# A minibinder against Arenimonas glutaredoxin

The target is a glutaredoxin from Arenimonas, and the binder is a helical protein of 77 residues.

Target sequence: MYTTAVCPYCVAAKNFLKSRGAEWEEVRVDLDLEQRRQMMARTQRTSVPQIFVGETHVGGYDELVALDRAGGLKPLLEGQA

Starting design: SARLERLVDRYAELVRAARTGPEDEVMRDARETLRQIREELGGDDGREMVRFLAAEAMSFLRGHSPELVRAFAALAN

The two are predicted to dock like this:
Amino acid sequence: MYTTAVCPYCVAAKNFLKSRGAEWEEVRVDLDLEQRRQMMARTQRTSVPQIFVGETHVGGYDELVALDRAGGLKPLLEGQA
Amino acid sequence: SARLERLVDRYAELVRAARTGPEDEVMRDARETLRQIREELGGDDGREMVRFLAAEAMSFLRGHSPELVRAFAALAN
Repeated sequence: MYTTAVCPYCVAAKNFLKSRGAEWEEVRVDLDLEQRRQMMARTQRTSVPQIFVGETHVGGYDELVALDRAGGLKPLLEGQA
Repeated sequence: SARLERLVDRYAELVRAARTGPEDEVMRDARETLRQIREELGGDDGREMVRFLAAEAMSFLRGHSPELVRAFAALAN
């Protein structure tokens, strides 16, 4: 998950994943401009959060919630194992 | 660096406090914190990081206080 310290939707995404029993690795783009540039190259987006499960780009918070509501999040998390 | 991480985390605390606390004191502290971040990175990287952090603060404060949003916009320039 690409994040910053200020980002409120980053906190929401972490809380959402935690409530689903998921774990995450965090990449702080407010501490590393090269990682920020890589996030933009991988996603074609400038905003945080940006969430990946394995190599699958889920998107940001709204996309994460929408994926879960469609029943896709748990199978995606389990499939990457 | 460890110093950069402390400065950025301090900045984030100040931005969050801006929604709930005294605006003038928060802005003075935020301005000084951004100045130190710029110096820590130096050069073009310092300018780029300050622009990014100020823009993020503006986004976080949108709809809360037009005065605070304008103050952070001034810091981005």

All structures and binding effects here are computed rather than measured, and may be mistaken.

The binder rests on the target through helices 1 and 3. On helix 1, Glu5 and Val8 meet target Leu31, Asp9 forms a salt bridge with target Arg28, Ala12 and Val15 touch target Val6, and Arg16 hydrogen-bonds to the backbone of target Ala5.

On helix 3, Asp45 and Glu48 pair with target Arg37, while Met49 and Phe52 cover the target loop around Asp30. Binder Glu56 hydrogen-bonds to target Thr4, and binder Phe60 lies against target Val6 and Pro8.

Each trial mutates the baseline, meaning the best binder design so far.

## Trial 1: Arg16Tyr, Gly21Ala, Glu56Thr, Pro66Ala

Relative to the baseline, these mutations raise predicted affinity. Binder Tyr16 gives up arginine's bond to target Ala5, instead packing against target Val6 and hydrogen-bonding to the backbone of target Cys7. Binder Thr56 keeps target Val6 but loses Thr4, and binder Glu48 gains a salt bridge to target Arg36.

Neither new alanine makes steady contact, though replacing proline may stabilize helix 4. All four mutations are carried forward and share the credit.

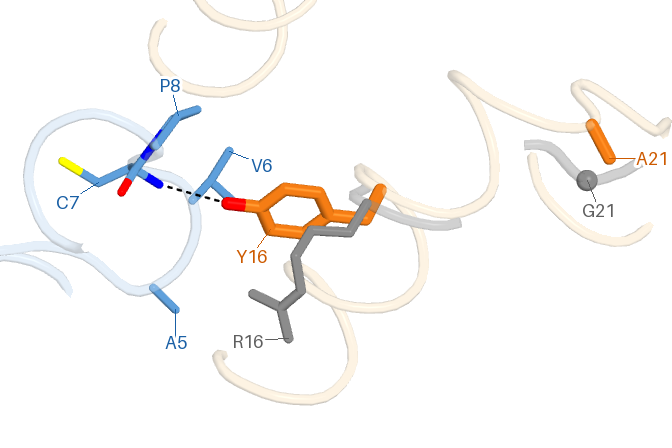
Arg16Tyr and Gly21Ala with target Ala5, Val6, Cys7 and Pro8, showing old side chains in gray, new ones in orange and target residues in blue. In every panel, a dashed line is a polar contact in that particular model; the discussion ignores those that don't recur across predictions.

## Trial 2: Val15Asp, Met49Asn, Phe52Asp, Thr56His

For this variant, we'd expect far weaker binding than the baseline's. It has no reliable placement on the target. Three hydrophobic side chains that covered target Val6, Val29, Leu31 and Leu33 become polar or charged, and such groups are probably costly to bury there.

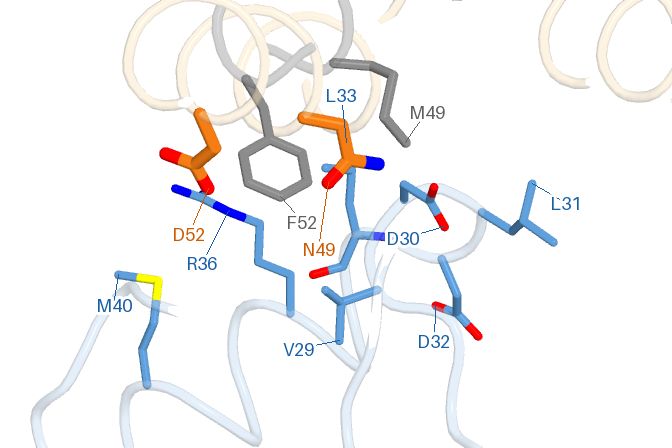
Phe52Asp and Met49Asn, overlaid on the baseline pose, with target Val29 through Leu33 and Arg36.

## Trial 3: Glu5Arg, Ala12Ser, Glu48Asp, Met49Leu

The predicted effect on binding is a large impairment. Three changes look conservative, yet no dependable complex emerges. Branched leucine may not follow methionine's path over target Asp30, Leu31 and Leu33, and aspartate may fall short of target Arg36 and Arg37. The individual effects cannot be separated.

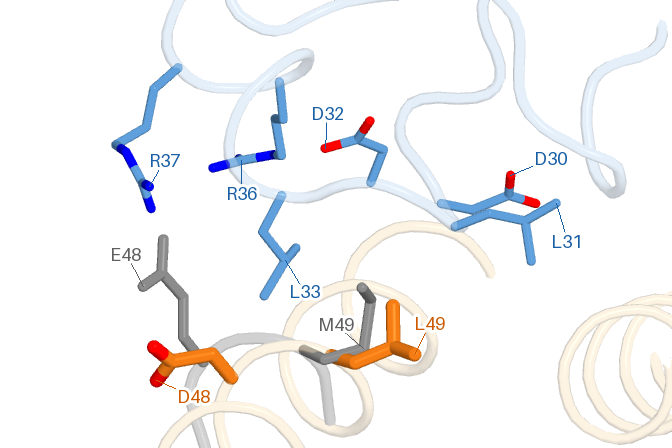
Met49Leu and Glu48Asp with target Asp30 through Leu33, Arg36 and Arg37.

## Trial 4: Asp9Gln, Tyr16Glu, Glu48Lys, Leu53Tyr

Should these mutations be made, recognition is predicted to deteriorate sharply. The variant's position is uncertain, so only the old contacts offer clues. The binder loses acids that paired with target Arg28, Arg36 and Arg37, along with the ring on target Val6. Tyrosine also adds bulk near target Asp30.

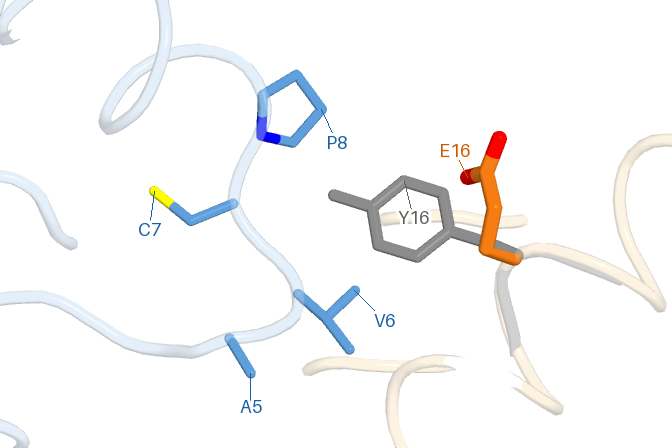
Tyr16Glu, overlaid on the baseline pose, with target Ala5 through Pro8.

## Trial 5: Ala17Arg, Thr56Asp, Phe60Val

Given these mutations, the binder is predicted to bind worse. Binder Asp56 gains a salt bridge to target Arg36 while binder Glu48 loses its own, suggesting an exchange with little net benefit. Binder Phe52 trades target Thr4 and Val29 for Leu33 and Met40, possibly a poorer fit. Binder Val60 still reaches target Val6 and Pro8, and binder Arg17 makes no lasting contact.

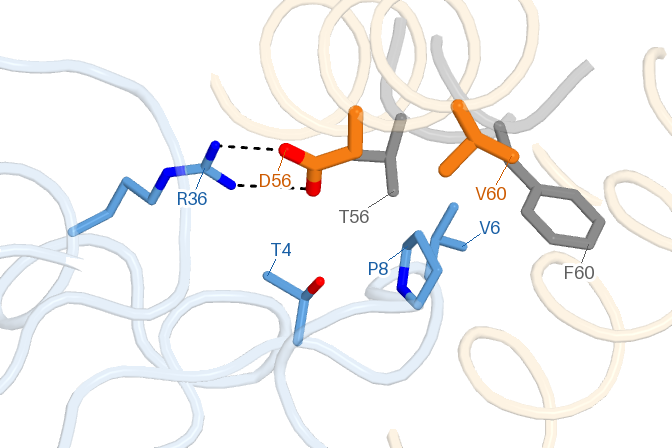
Thr56Asp and Phe60Val with target Thr4, Val6, Pro8 and Arg36.

## Trial 6: Leu4Ile, Tyr16Met, Asp45Glu, Thr56Val

Against the baseline, this set greatly lowers predicted affinity. No trustworthy pose remains. Methionine is hydrophobic but lacks tyrosine's ring and hydroxyl, so loss of the hydrogen bond to target Cys7 is a plausible cause. The other changes, beside target Leu31, Leu33 and Val6, may also contribute.

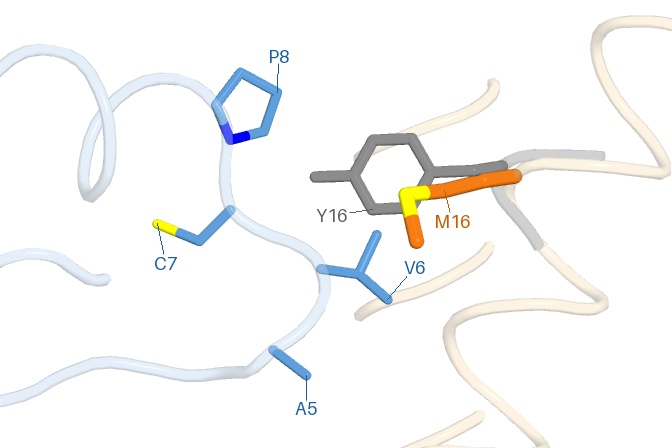
Tyr16Met with target Ala5, Val6, Cys7 and Pro8.

## Trial 7: Ala2Met, Glu13Arg, Phe60Leu

We'd expect this variant to bind more strongly than the baseline. Binder Leu60 covers target Val6 and Pro8 as phenylalanine did, while binder Thr56 loses its packing against Val6. The other two mutations make no steady contact. Leucine may fit this small nonpolar patch more comfortably, but the contacts do not establish why the design improves. All three mutations are kept.

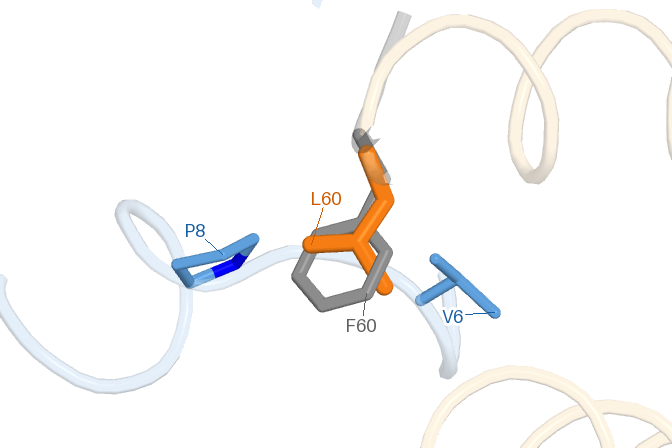
Phe60Leu with target Val6 and Pro8.

## Trial 8: Ala12Phe

Ala12Phe is predicted to impair binding severely. The original methyl group sits against target Ala5, and with a phenyl ring added the binder cannot be placed reliably. This lone mutation suggests that helix 1 approaches the target too closely here to admit a large side chain.

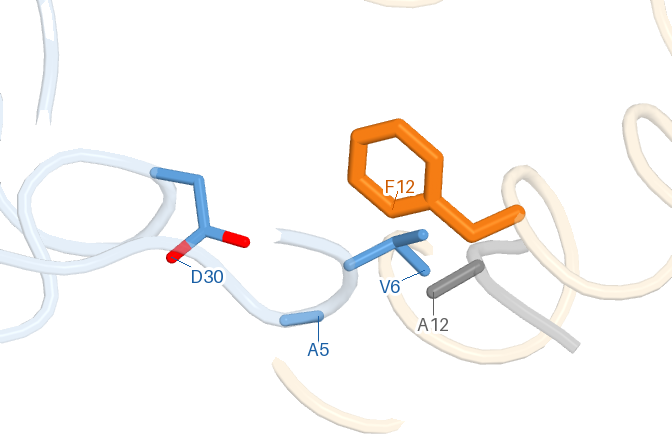
Ala12Phe with target Ala5, Val6 and Asp30.

## Trial 9: Phe52Tyr

Should Phe52Tyr be made, recognition is expected to improve. The ring retains the same target partners: Thr4, Val29, Asp30 and Arg36. A hydroxyl plausibly suits these partly polar surroundings, although no new hydrogen bond appears to explain the gain. Tyr52 joins the baseline.

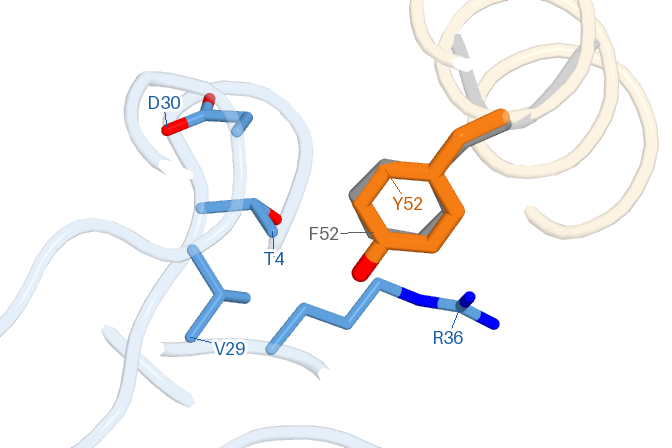
Phe52Tyr with target Thr4, Val29, Asp30 and Arg36.

## Trial 10: Tyr11Phe, Glu23Arg, Asp45Glu, Ala54Val

With these mutations, the binder is predicted to bind better. Binder Asp45, by now without its salt bridge, packs against target Leu33, whereas glutamate only grazes it. The other positions have no steady contact before or after. The contacts leave the gain unexplained, and it may arise within the binder's own fold. All four are retained.

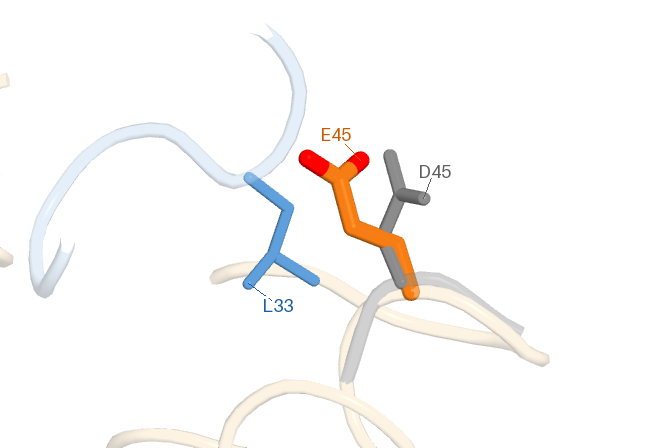
Asp45Glu with target Leu33.

## Trial 11: Val8Trp

Compared with the baseline, Val8Trp sharply lowers predicted affinity. Valine fits against target Asp30 and Leu31, while the tryptophan variant finds no convincing pose. As at binder position 12, one helical turn away, a large ring probably holds the surfaces apart.

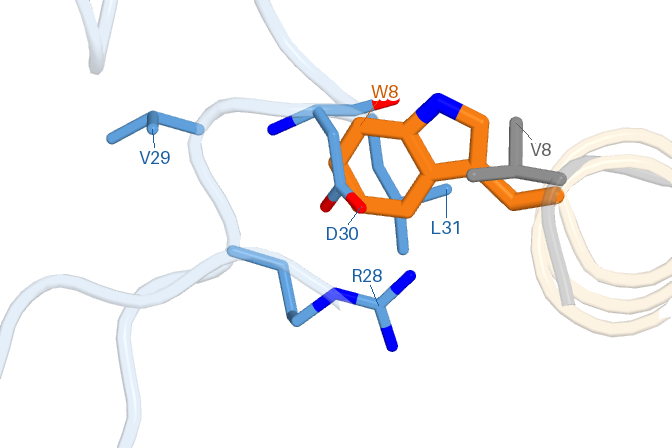
Val8Trp, overlaid on the baseline pose, with target Arg28 through Leu31.

## Trial 12: Glu5Lys, Ala55Asp, Thr56Asp, Leu60Ala

Here we'd expect much weaker binding than the baseline's. Binder Lys5 still touches target Leu31 but brings positive charge near target Arg28. Binder Ala60 loses target Pro8 and scarcely reaches Val6, and the hydrogen bond from binder Tyr16 shifts from target Cys7 to the Val6 backbone.

Binder Asp56 gains a hydrogen bond to target Thr4, while binder Asp55 stays off the interface. Repulsion and lost packing plausibly outweigh the new bond.

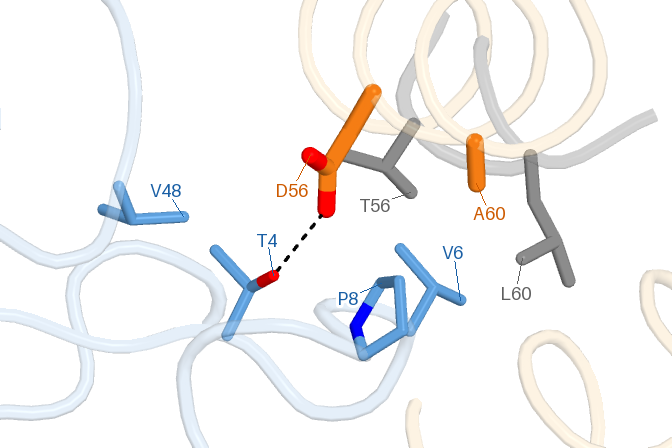
Thr56Asp and Leu60Ala with target Thr4, Val6, Pro8 and Val48.

## Trial 13: Glu5Met, Tyr16Ala, Glu48Arg, Tyr52Phe

The expected result is a large loss of affinity. The bound arrangement is unresolved. Alanine cannot reproduce tyrosine's contacts with target Val6 and Cys7, and the new arginine may be repelled by target Arg36 and Arg37. Tyr52Phe also reverses an earlier gain.

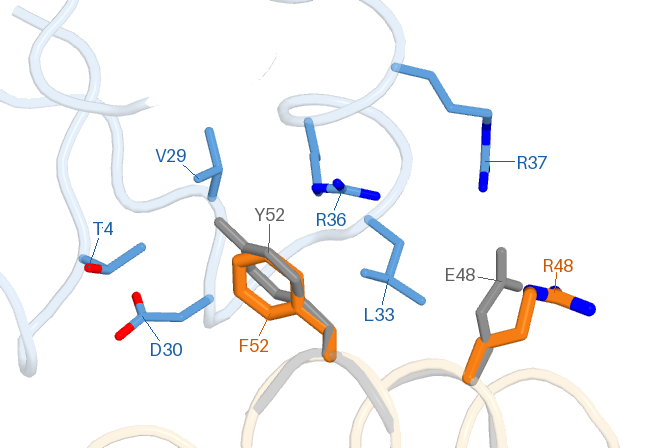
Tyr52Phe and Glu48Arg, overlaid on the baseline pose, with target Thr4, Val29, Asp30, Leu33, Arg36 and Arg37.

## Trial 14: Thr33Ala, Glu48Asp, Ser59Asp

Should these mutations be made, predicted recognition continues essentially unaltered. Binder Asp48 largely withdraws from target Leu33, which binder Tyr52 now touches. The other two sites make no steady contact. Shortening the acid is therefore tolerable in this setting, a caution against blaming it for trial 3. The baseline stands.

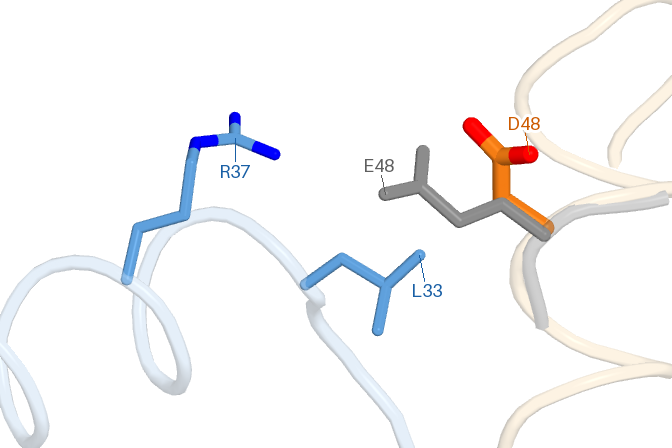
Glu48Asp with target Leu33 and Arg37.

## Trial 15: Ser59Asp

Given Ser59Asp alone, the binder is expected to bind about as well as before. Neither serine nor aspartate engages the target, which probably explains why the added charge matters so little. The mutation is not kept.

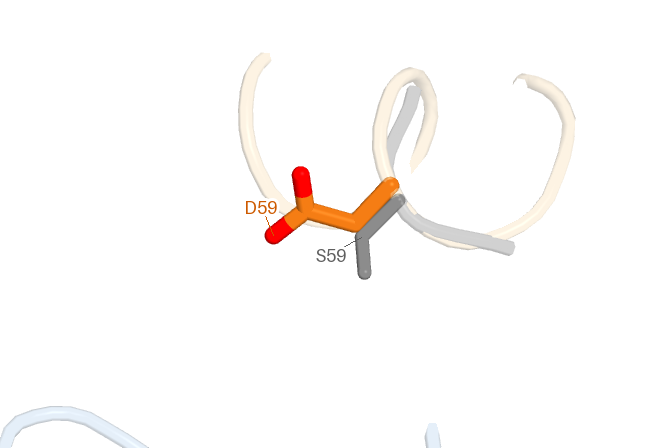
Ser59Asp, with no target residue near enough to draw.

## Trial 16: Leu4Met, Ala12Thr, Tyr52Asn, Leu53Val

Relative to the baseline, these mutations lower predicted affinity steeply. No credible pose results. Asparagine probably cannot span target Thr4, Val29, Asp30 and Arg36 as the ring does, and branched threonine may crowd target Ala5. Contributions from the changes beside target Leu31 and Asp30 remain unknown.

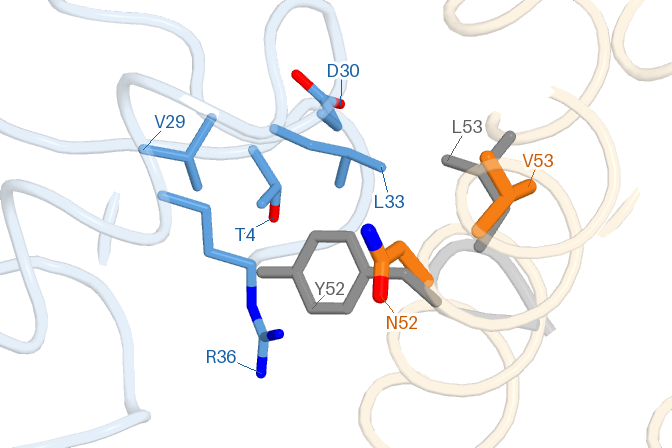
Tyr52Asn and Leu53Val, overlaid on the baseline pose, with target Thr4, Val29, Asp30, Leu33 and Arg36.

## Trial 17: Val15Thr, Glu45His, Met49Ile, Tyr52Glu

For this variant, we'd expect binding far below the baseline's. Its placement is again unreliable. Glutamate replaces a ring with negative charge near target Asp30, threonine brings a hydroxyl to target Val6, and isoleucine lacks methionine's flexible reach. Any of these could contribute.

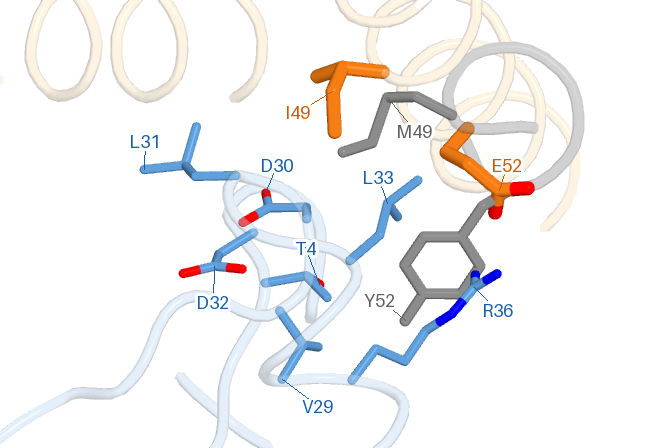
Met49Ile and Tyr52Glu, overlaid on the baseline pose, with target Thr4, Val29 through Leu33 and Arg36.

## The final design

The best design comes from trial 10 and carries Ala2Met, Tyr11Phe, Glu13Arg, Arg16Tyr, Gly21Ala, Glu23Arg, Asp45Glu, Phe52Tyr, Ala54Val, Glu56Thr, Phe60Leu and Pro66Ala. It is predicted to bind far better than the start, with a confidently modelled interface.

Final sequence: SMRLERLVDRFARLVYAARTAPRDEVMRDARETLRQIREELGGDEGREMVRYLVATAMSLLRGHSAELVRAFAALAN

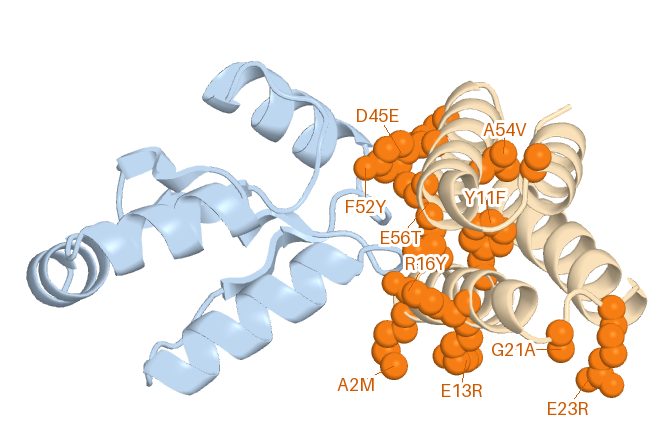
The final complex, with the target pale blue, the binder pale orange and side chains that differ from the start as orange spheres.

## What this target wants

The predictions favor covering two target patches. At target Val6 through Pro8, they favor nonpolar Val15 and Leu60 on the binder, together with Tyr16, which both packs and bonds to the target backbone. At target Val29 through Leu33, they favor the binder's Leu4, flexible Met49 and aromatic Tyr52. Only Phe52Tyr shows a benefit in isolation; the other preferences rest on contacts and combined mutations.

On binder helix 1, the predictions favor compact Val8 and Ala12, with Asp9 facing target Arg28. Binder position 59 tolerates aspartate, and the starting salt bridges to target Arg37 appear dispensable.

The clearest changes to avoid are large rings at binder positions 8 and 12. Less directly, the predictions disfavor losing the rings at binder positions 16 and 52, making 15 or 49 polar, shrinking 60 below leucine, and placing positive charge at 5 or 48, near the target's arginines.